# Fitting a minibinder to E2 family protein E

This site on E2 family protein E, from Burkholderiales, is built mostly of loops that mix nonpolar side chains with exposed backbone and an aspartate. A binder has to cover the greasy surface without burying polar groups that then lack a partner.

Target sequence: MGPTDLHVERLREREPDLRLQFLPDGSQLISIPNVALPVGWNKPATEVHLVVPLGYPFAQPDCFWADTDLRLSSGALPQNAALSTPIPHMPSQAALWFSWHLQAWNAARDDLLTWLTVIRQRLGQPV

Starting minibinder, 64 residues: NEEEYEKELERLKELLELFIEKGASSRIIKGLEAVIKYFEQGGDLELLKEYVEKFERVLEKMQQ

This is the structural model for those sequences.
């Protein structure tokens, strides 16, 4: 079992409803339904999409996508987000892209749970 | 062994040049660069072979 398969299974233990699909470039798309959102967003939960790059874990995951209709409770787009950057290889699936990065990715230590934690921390701030 | 390791690592570097020549996405190129950088420091031969196989498969799909 390679490191990608091991890390996906660790994530599945924490997120048993995740969906996995292979993309044409050999990367993998993980979709996690019903990720809880705090007060300050226009809805209580969103689906989250993340890409596991082909060279994972030496290449880190980067950015993520949420439901296309996710907004601040004011109706504004959140910071560091855009509707114009689709999920790779999924141009017809509308999504809200978040430009978000883990600055100190460590391939020997970090995994998909690390990345999901960073995503949850971003979504925990409705700005 | 060390000879086999060096042969597999050289193959990754050849794949990188092929991907660049064929206009592969920046995600593929950056991913392969990260893998090469890791294995240049030393690593498990069987794991290195797995990454060679992964990137070989991507190249094969691009040529179809």
């Amino acid at each position: 079992m390679g490191p990608t398969d091991l890390h996906v299974e660790r994530l599945r233990e924490r997120e048993p409803d995740l969906r996995l699909q292979f993309l044409p470039d050999g990367s993998q798309l993980i979709s996690i339904p019903n990720v809880a959102l705090p007060v300050g967003w226009n809805k209580p939960a969103t689906e989250v999409h993340l890409v596991v790059p082909l060279g994972y874990p030496f290449a880190q995951p980067d950015c993520f996508w949420a439901d296309t209709d996710l907004r601040l409770s004011s109706g504004a787009l959140p910071q560091n987000a855009a509707l114009s950057t689709p999920i790779p290889h999924m141009p017809s699936q509308a999504a809200l892209w978040f430009s978000w990065h883990l600055q100190a990715w460590n391939a020997a230590r970090d995994d998909l749970l690390t990345w999901l934690t960073v995503i949850r921390q971003r979504l925990g701030q409705p700005v | 062994n060390e000879e086999e390791y060096e042969k597999e690592l050289e193959r990754l570097k050849e794949l990188l040049e092929l991907f660049i020549e064929k206009g592969a996405s920046s995600r593929i190129i950056k991913g392969l660069e990260a893998v090469i950088k890791y294995f240049e420091q030393g690593g498990d031969l069987e794991l290195l072979k797995e990454y060679v196989e992964k990137f070989e498969r991507v190249l094969e799909k691009m040529q179809q």

Nothing here is measured in a lab: both the structures and the effects of mutations are computed.

At the start, the binder's helix 2 lays Ala34, Val35, Tyr38 and Phe39 against target Phe58. On helix 3, Lys54, Phe55 and Val58 meet target Leu54, Tyr51 lies along the same target loop, and Leu47 reaches target Pro3. Each step mutates the incumbent, the best binder design so far.

## Step 1: tyrosine 38 to histidine

Binder Tyr38, on helix 2, rests against target Phe58. For the histidine variant, we'd expect binding to be stronger than the starting design's, and it becomes the incumbent. His38 keeps the same partner, so the contacts don't explain the gain; a smaller ring may simply fit better.

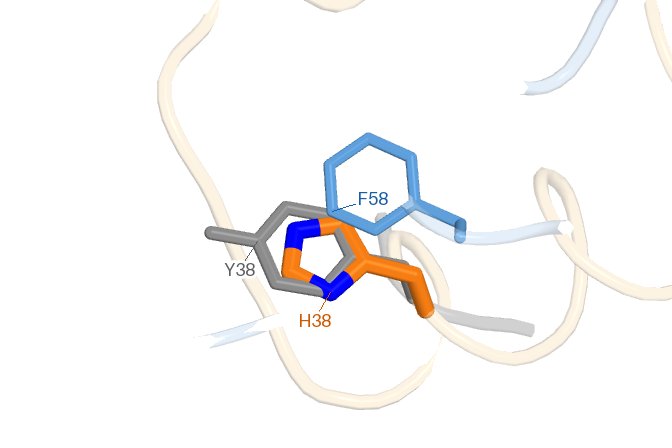
Tyrosine 38 to histidine beside target Phe58, with the old side chain gray, the new one orange and the target's residues blue. These views use one predicted model apiece and draw its polar contacts as dashes; the text counts only contacts that most of the models share.

## Step 2: arginine 27 to lysine

Binder Arg27, on helix 2, lies against target Pro88. In the lysine variant, predicted recognition of the target is poorer than in the incumbent. Lys27 keeps the charge but finds no lasting partner, suggesting that arginine's reach or flat guanidinium group matters.

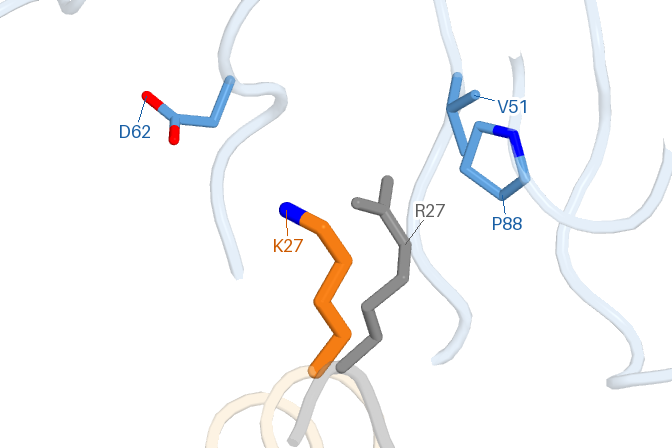
Arginine 27 to lysine, with target Val51, Asp62 and Pro88.

## Step 3: alanine 34 to aspartate, leucine 47 to tyrosine

Binder Ala34 touches target Phe58 and Ala59, while binder Leu47 touches target Pro3 and Phe58. Following these mutations, the target is predicted to be bound far worse than by the incumbent.

Asp34 keeps alanine's neighbours, Tyr47 keeps only target Pro3, and binder Arg27 gains a salt bridge to target Asp25. A carboxylate against nonpolar groups is plausibly costly, but the two mutations aren't separated.

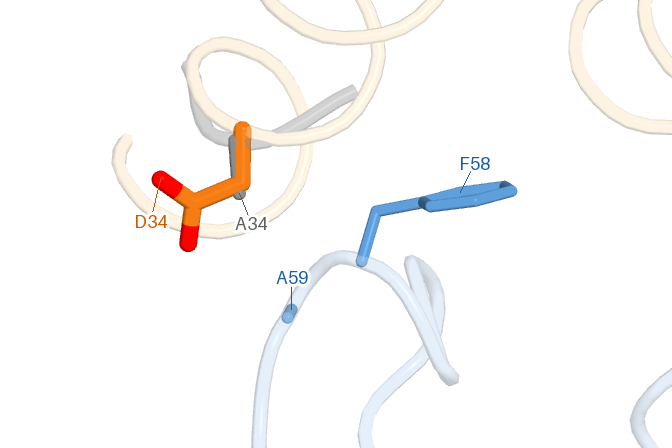
Alanine 34 to aspartate, with target Phe58 and Ala59.

## Step 4: glycine 31 to leucine, tyrosine 51 to isoleucine

Binder Gly31, on helix 2, grazes target Gly55 and Ala59. Binder Tyr51 covers target Gly55 and Phe58 and hydrogen-bonds to the backbone of target Tyr56. The modelled complex bearing both mutations is likely much looser than with the incumbent.

The variant has no reliable placement on the target. Leucine may crowd a close approach, and isoleucine has no hydroxyl for the hydrogen bond; either could be responsible.

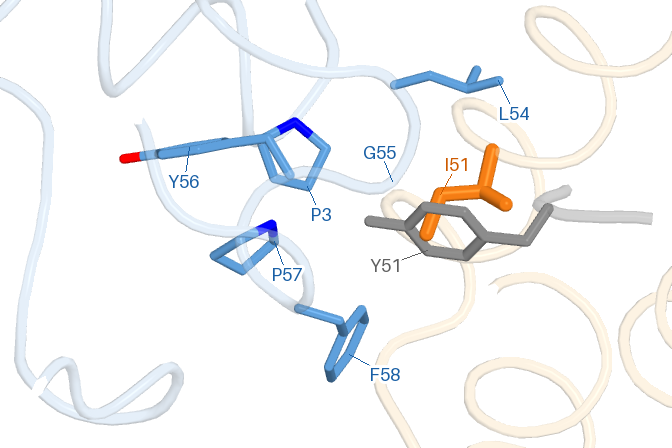
Tyrosine 51 to isoleucine, with target Pro3 and Leu54 through Phe58.

## Step 5: phenylalanine 55 to leucine

Binder Phe55, on helix 3, presses against target Leu54. For the leucine variant, we'd expect weaker binding than the incumbent's.

Leu55 still meets target Leu54, joined by binder Leu32, but binder Arg27, Ala34 and Val58 lose target Pro88, Ala59 and Leu54 respectively. The larger ring may help seat both helices.

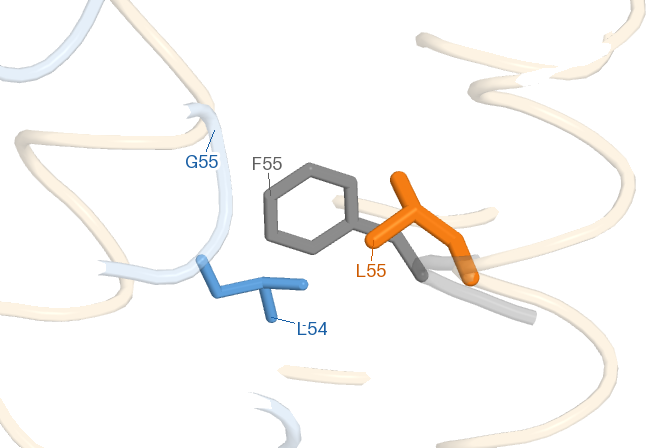
Phenylalanine 55 to leucine, with target Leu54 and Gly55.

## Step 6: alanine 34 to tryptophan, histidine 38 to methionine, tyrosine 51 to histidine, lysine 61 to asparagine

Binder Ala34, His38 and Tyr51 all touch target Phe58, and binder Lys61, on helix 3, hydrogen-bonds to the backbone of target Pro24. In this variant, computed recognition is far poorer than in the incumbent.

The binder shifts. Trp34 meets target Ala59, Met38 meets target Gly55 and Phe58, His51 bonds to the backbone of target Gly55, and Asn61 only brushes target Phe22. Binder Arg27 and Val35 lose their packing. Tryptophan's bulk could force the move, though no mutation is isolated.

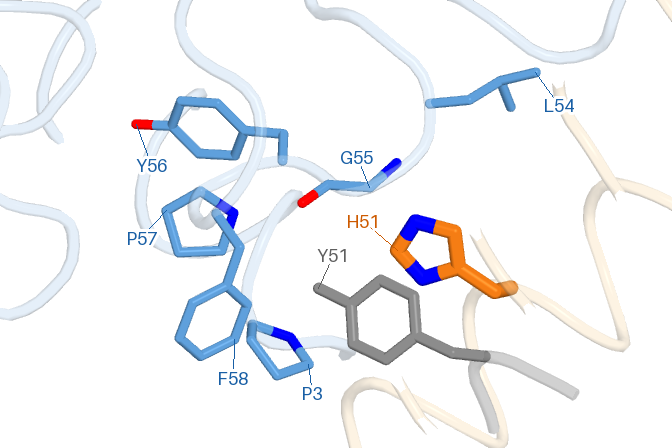
Tyrosine 51 to histidine, with target Pro3 and Leu54 through Phe58.

## Step 7: glutamate 50 to threonine

Binder Glu50, on helix 3, skims target Gly2. Following the mutation, the target is expected to be bound about as well as by the incumbent, which stays. Thr50 has no persistent contact, so that light touch probably contributes little.

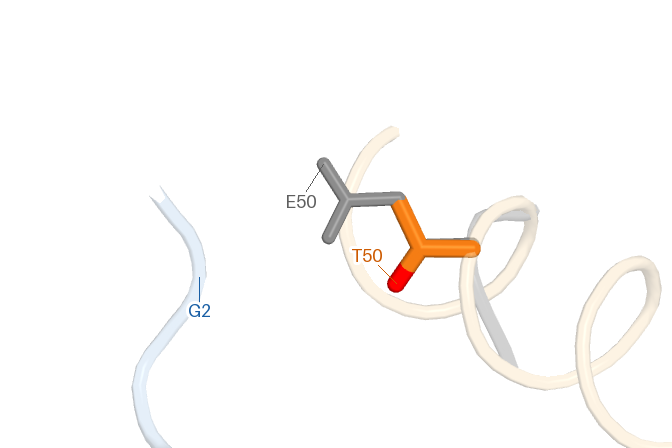
Glutamate 50 to threonine, with target Gly2.

## Step 8: arginine 27 to lysine, histidine 38 to tyrosine

Binder Arg27 sits on target Pro88, and binder His38 on target Phe58. The complex bearing this pair is predicted to be much looser than with the incumbent.

Lys27 hardly reaches the proline, while Tyr38 stays on the phenylalanine. Each residue is disfavored separately in steps 1 and 2, and their costs appear to accumulate.

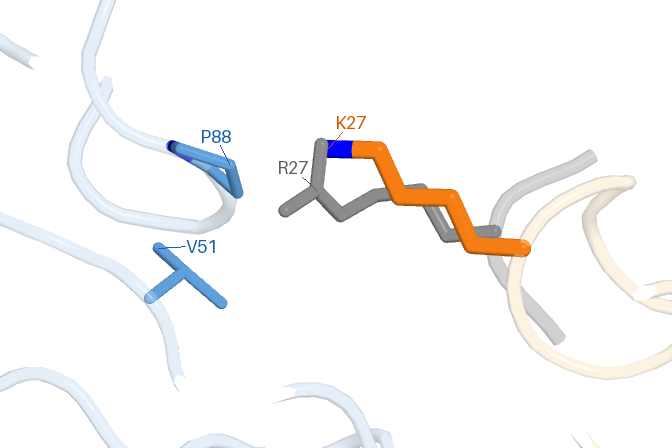
Arginine 27 to lysine, with target Val51 and Pro88.

## Step 9: leucine 12 to alanine, lysine 54 to glutamine

Binder Leu12, on helix 1, has no stable target contact, and binder Lys54 only brushes target Thr4 and Leu54. For this variant, we'd expect stronger binding than the incumbent's, and both mutations carry forward.

Gln54 settles against target Leu54, binder Phe55 gains target Gly55, and binder Val35 loses target Phe58. A neutral amide may suit the leucine's surroundings better than a charge. Ala12 stays off the interface, but could act indirectly.

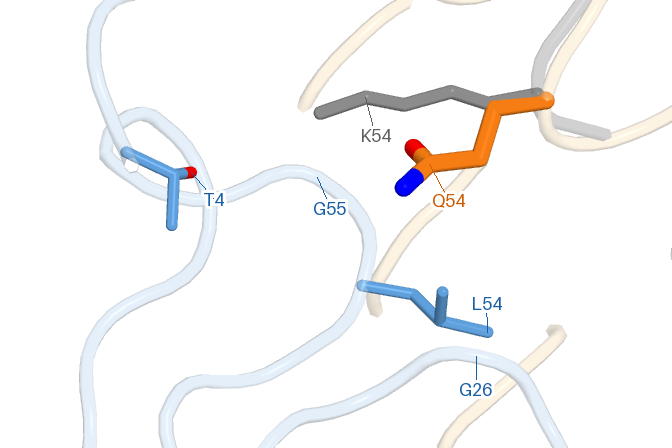
Lysine 54 to glutamine, with target Thr4, Gly26, Leu54 and Gly55.

## Step 10: lysine 7 to alanine

Binder Lys7, on helix 1, has no regular partner on the target. In the alanine variant, predicted recognition about equals that of the incumbent, which is retained. Ala7 is likewise off the interface, probably why little changes, although binder Gln54 loses its contact with target Leu54.

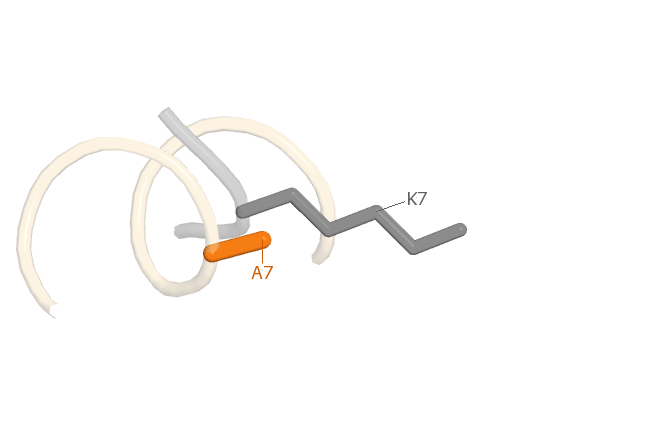
Lysine 7 to alanine, with no target residue near enough to draw.

## Step 11: histidine 38 to valine

Binder His38 leans on target Phe58. Following the change to valine, the target is predicted to be bound worse than by the incumbent.

Val38 still touches that ring, and binder Gln54 gains a hydrogen bond to the backbone of target Gly55. Histidine outranks both larger tyrosine and smaller valine, which suggests a preference for its particular shape or polarity.

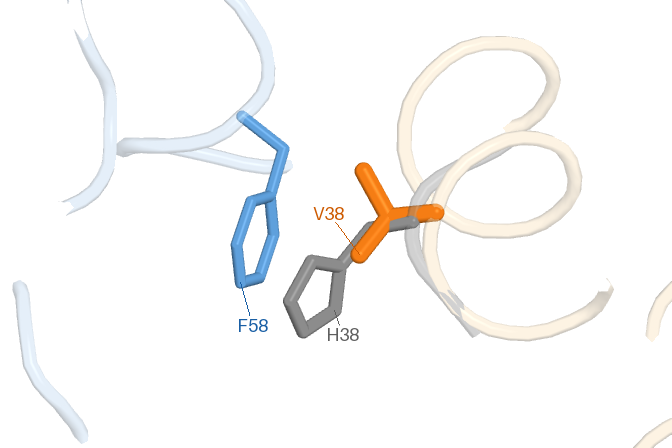
Histidine 38 to valine, with target Phe58.

## Step 12: valine 35 to isoleucine

Binder Val35, on helix 2, sits over target Gly55. The modelled complex with isoleucine is likely looser than with the incumbent. Ile35 also reaches target Phe58, but binder Phe55 loses target Gly55. The extra carbon may prop the neighbouring helix away from the loop.

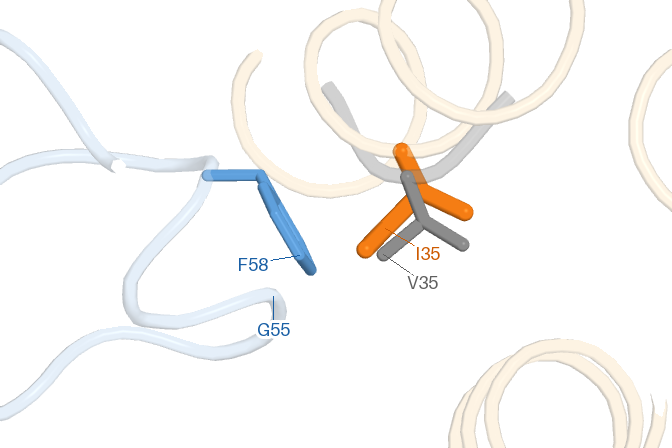
Valine 35 to isoleucine, with target Gly55 and Phe58.

## Step 13: phenylalanine 55 to isoleucine

Binder Phe55 now spans target Leu54 and Gly55. For the isoleucine variant, we'd expect binding to be weaker than the incumbent's.

Ile55 retains only target Leu54. Binder Leu32 gains that same partner, and binder Ile28 and Val58 gain target Asp25. As in step 5, a smaller aliphatic side chain seems a poor substitute for the ring.

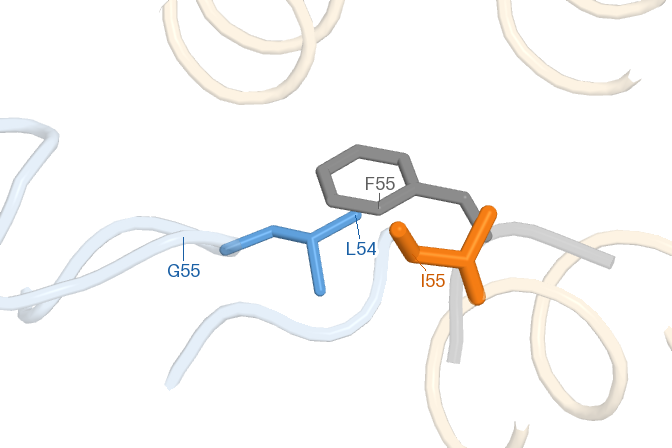
Phenylalanine 55 to isoleucine, with target Leu54 and Gly55.

## Step 14: arginine 27 to glutamine, valine 35 to glutamate, leucine 47 to isoleucine, tyrosine 51 to tryptophan

Binder Arg27, Val35 and Leu47 touch target Pro88, Gly55 and Pro3 respectively, and binder Tyr51 bonds to the backbone of target Tyr56. In this variant, predicted recognition is far poorer than in the incumbent.

No dependable binding arrangement emerges, so contacts can't assign a cause. A buried charge at binder position 35 and an oversized ring at 51 are both candidates.

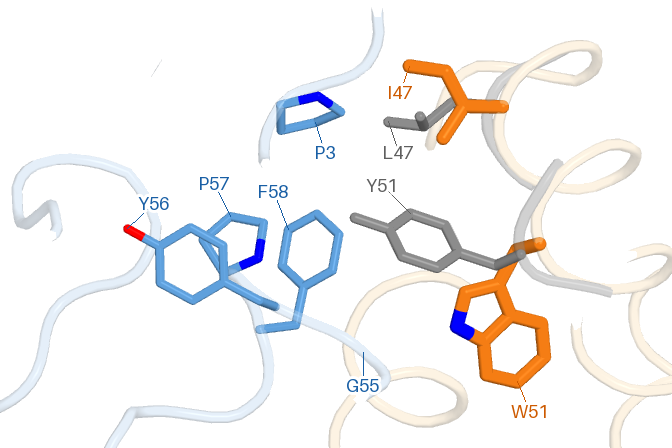
Tyrosine 51 to tryptophan and leucine 47 to isoleucine, laid onto the earlier design's pose, with target Pro3 and Gly55 through Phe58.

## Step 15: leucine 47 to isoleucine

Binder Leu47, on helix 3, contacts target Pro3. Following this mutation, the target is expected to be bound worse than by the incumbent. Ile47 holds no consistent contact. The two side chains are isomers, so branching nearer the backbone probably leaves the proline out of reach.

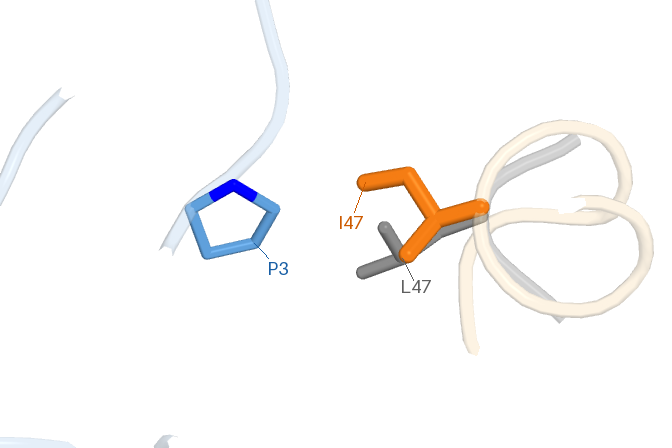
Leucine 47 to isoleucine, with target Pro3.

## Step 16: arginine 27 to lysine, tyrosine 51 to histidine

Binder Arg27 meets target Pro88, while binder Tyr51 covers target Gly55 and Phe58 and bonds to the backbone of target Tyr56. The computed complex with both mutations is likely looser than with the incumbent.

Lys27 disengages, His51 keeps the packing without the hydrogen bond, and binder Leu47 gains target Phe58. Lysine alone is unfavorable in step 2, so histidine's share is uncertain.

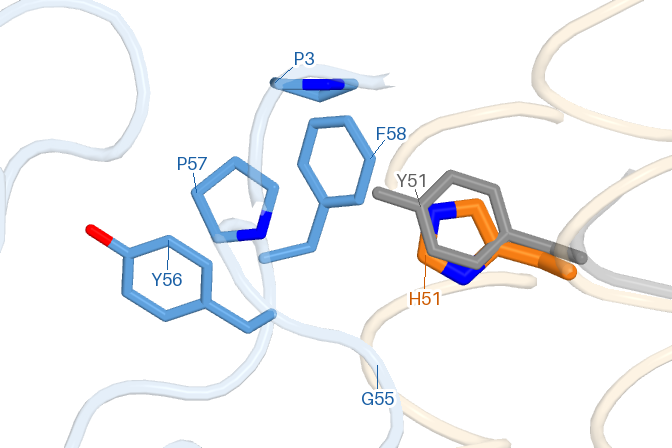
Tyrosine 51 to histidine, with target Pro3 and Gly55 through Phe58.

## Step 17: arginine 27 to histidine, histidine 38 to tyrosine, tyrosine 51 to lysine, phenylalanine 55 to tyrosine

Binder Arg27 touches target Pro88, and binder His38, Tyr51 and Phe55 line the target loop from Leu54 to Phe58. For this variant, we'd expect much weaker binding than the incumbent's.

His27 loses contact, Tyr38 adds target Ala107, and target Phe58 trades binder Ala34 for Val35. Lys51 hydrogen-bonds to the target backbone at Leu54 and Tyr56, and binder Tyr55 does so at target Gly55. These bonds may not repay the cost of burying polar groups, though the changes at 27 and 38 could also explain the loss.

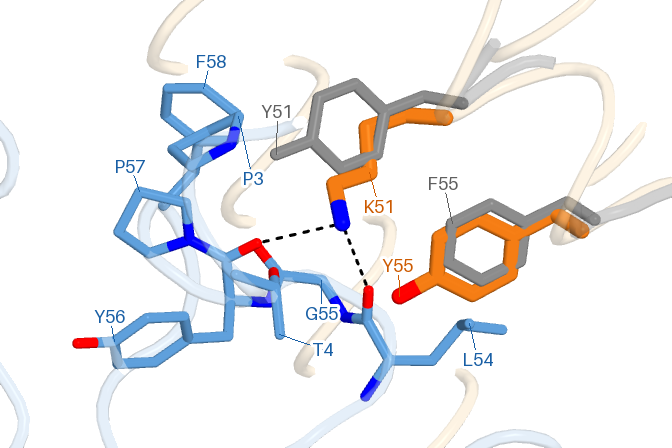
Tyrosine 51 to lysine and phenylalanine 55 to tyrosine, with target Pro3, Thr4 and Leu54 through Phe58.

## Step 18: glutamate 8 to alanine, glutamate 10 to asparagine, lysine 30 to arginine, leucine 32 to valine

Binder Glu8 and Glu10 on helix 1, and Lys30 and Leu32 on helix 2, have no sustained target contacts. In this variant, predicted recognition is improved over the incumbent, and all four mutations carry forward.

Of the four, only Val32 reaches the target, grazing its Leu54. Binder Ile28 gains target Asp25 and Leu54, binder Gln54 bonds to the backbone of target Gly26, and binder Phe55 loses target Gly55. Subtle repacking is plausible, but no single mutation can be credited.

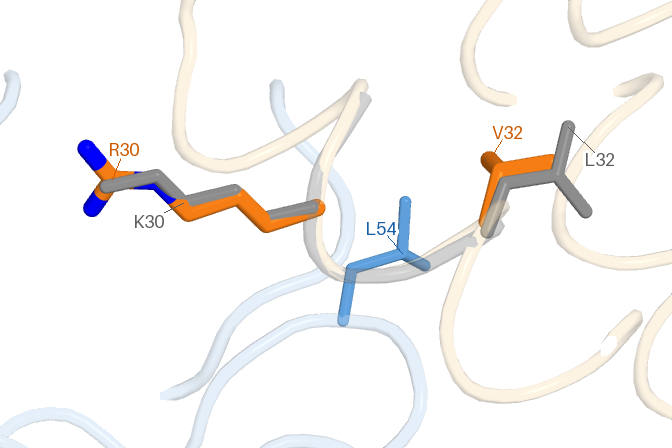
Leucine 32 to valine and lysine 30 to arginine, with target Leu54.

## Step 19: isoleucine 28 to lysine

Binder Ile28, on helix 2, now lies against target Asp25 and Leu54. Following the change to lysine, the target is predicted to be bound worse than by the incumbent.

Lys28 keeps both partners without forming a salt bridge, and binder Arg27 loses target Pro88. An adjacent positive charge may displace the arginine.

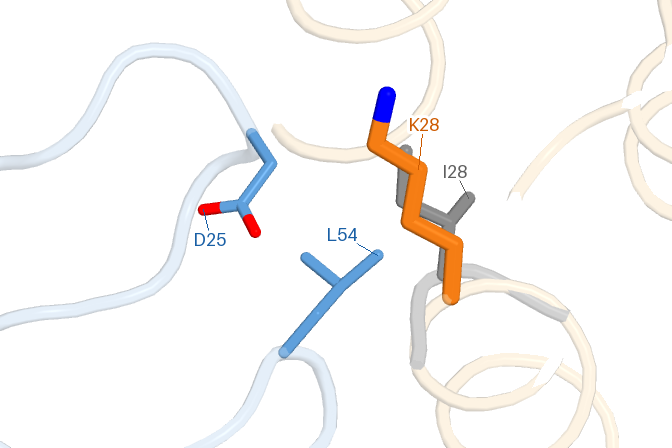
Isoleucine 28 to lysine, with target Asp25 and Leu54.

## The resulting design

The overall best is the design from step 18: NEEEYEKALNRAKELLELFIEKGASSRIIRGVEAVIKHFEQGGDLELLKEYVEQFERVLEKMQQ

It carries Ala8, Asn10, Ala12, Arg30, Val32, His38 and Gln54. Its predicted binding is far better than the starting design's, and its interface is modelled with confidence.

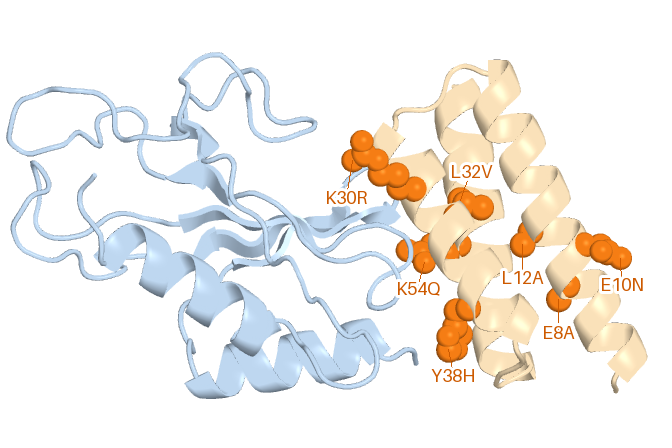
The whole final complex, target pale blue and binder pale orange, with side chains that differ from the start as orange spheres.

## What this target wants from a binder

The predictions favor a close, mostly nonpolar fit around the target loop from Leu54 to Phe58. Binder Ala34, His38 and Phe39 gather around target Phe58, with histidine preferred to tyrosine or valine at 38. Compact binder Val35 covers target Gly55. Binder Tyr51 combines ring packing with a hydrogen bond to the backbone of target Tyr56; every variant replacing it fares worse, though always alongside other mutations. Against target Leu54, binder Phe55 is favored over leucine or isoleucine.

Around this core, the predictions favor binder Arg27, which reaches target Pro88 and forms a salt bridge with target Asp25, along with nonpolar Ile28 next to it and binder Leu47 on target Pro3. Neutral binder Gln54 bonds to the backbone of target Gly26, although its own contribution is not isolated.

The predictions argue against lysine at binder positions 27 or 28 and isoleucine at 35 or 47. Less certainly, because the evidence comes from combined mutations, they also disfavor bulk at 31 or 34 and negative charge at 34 or 35.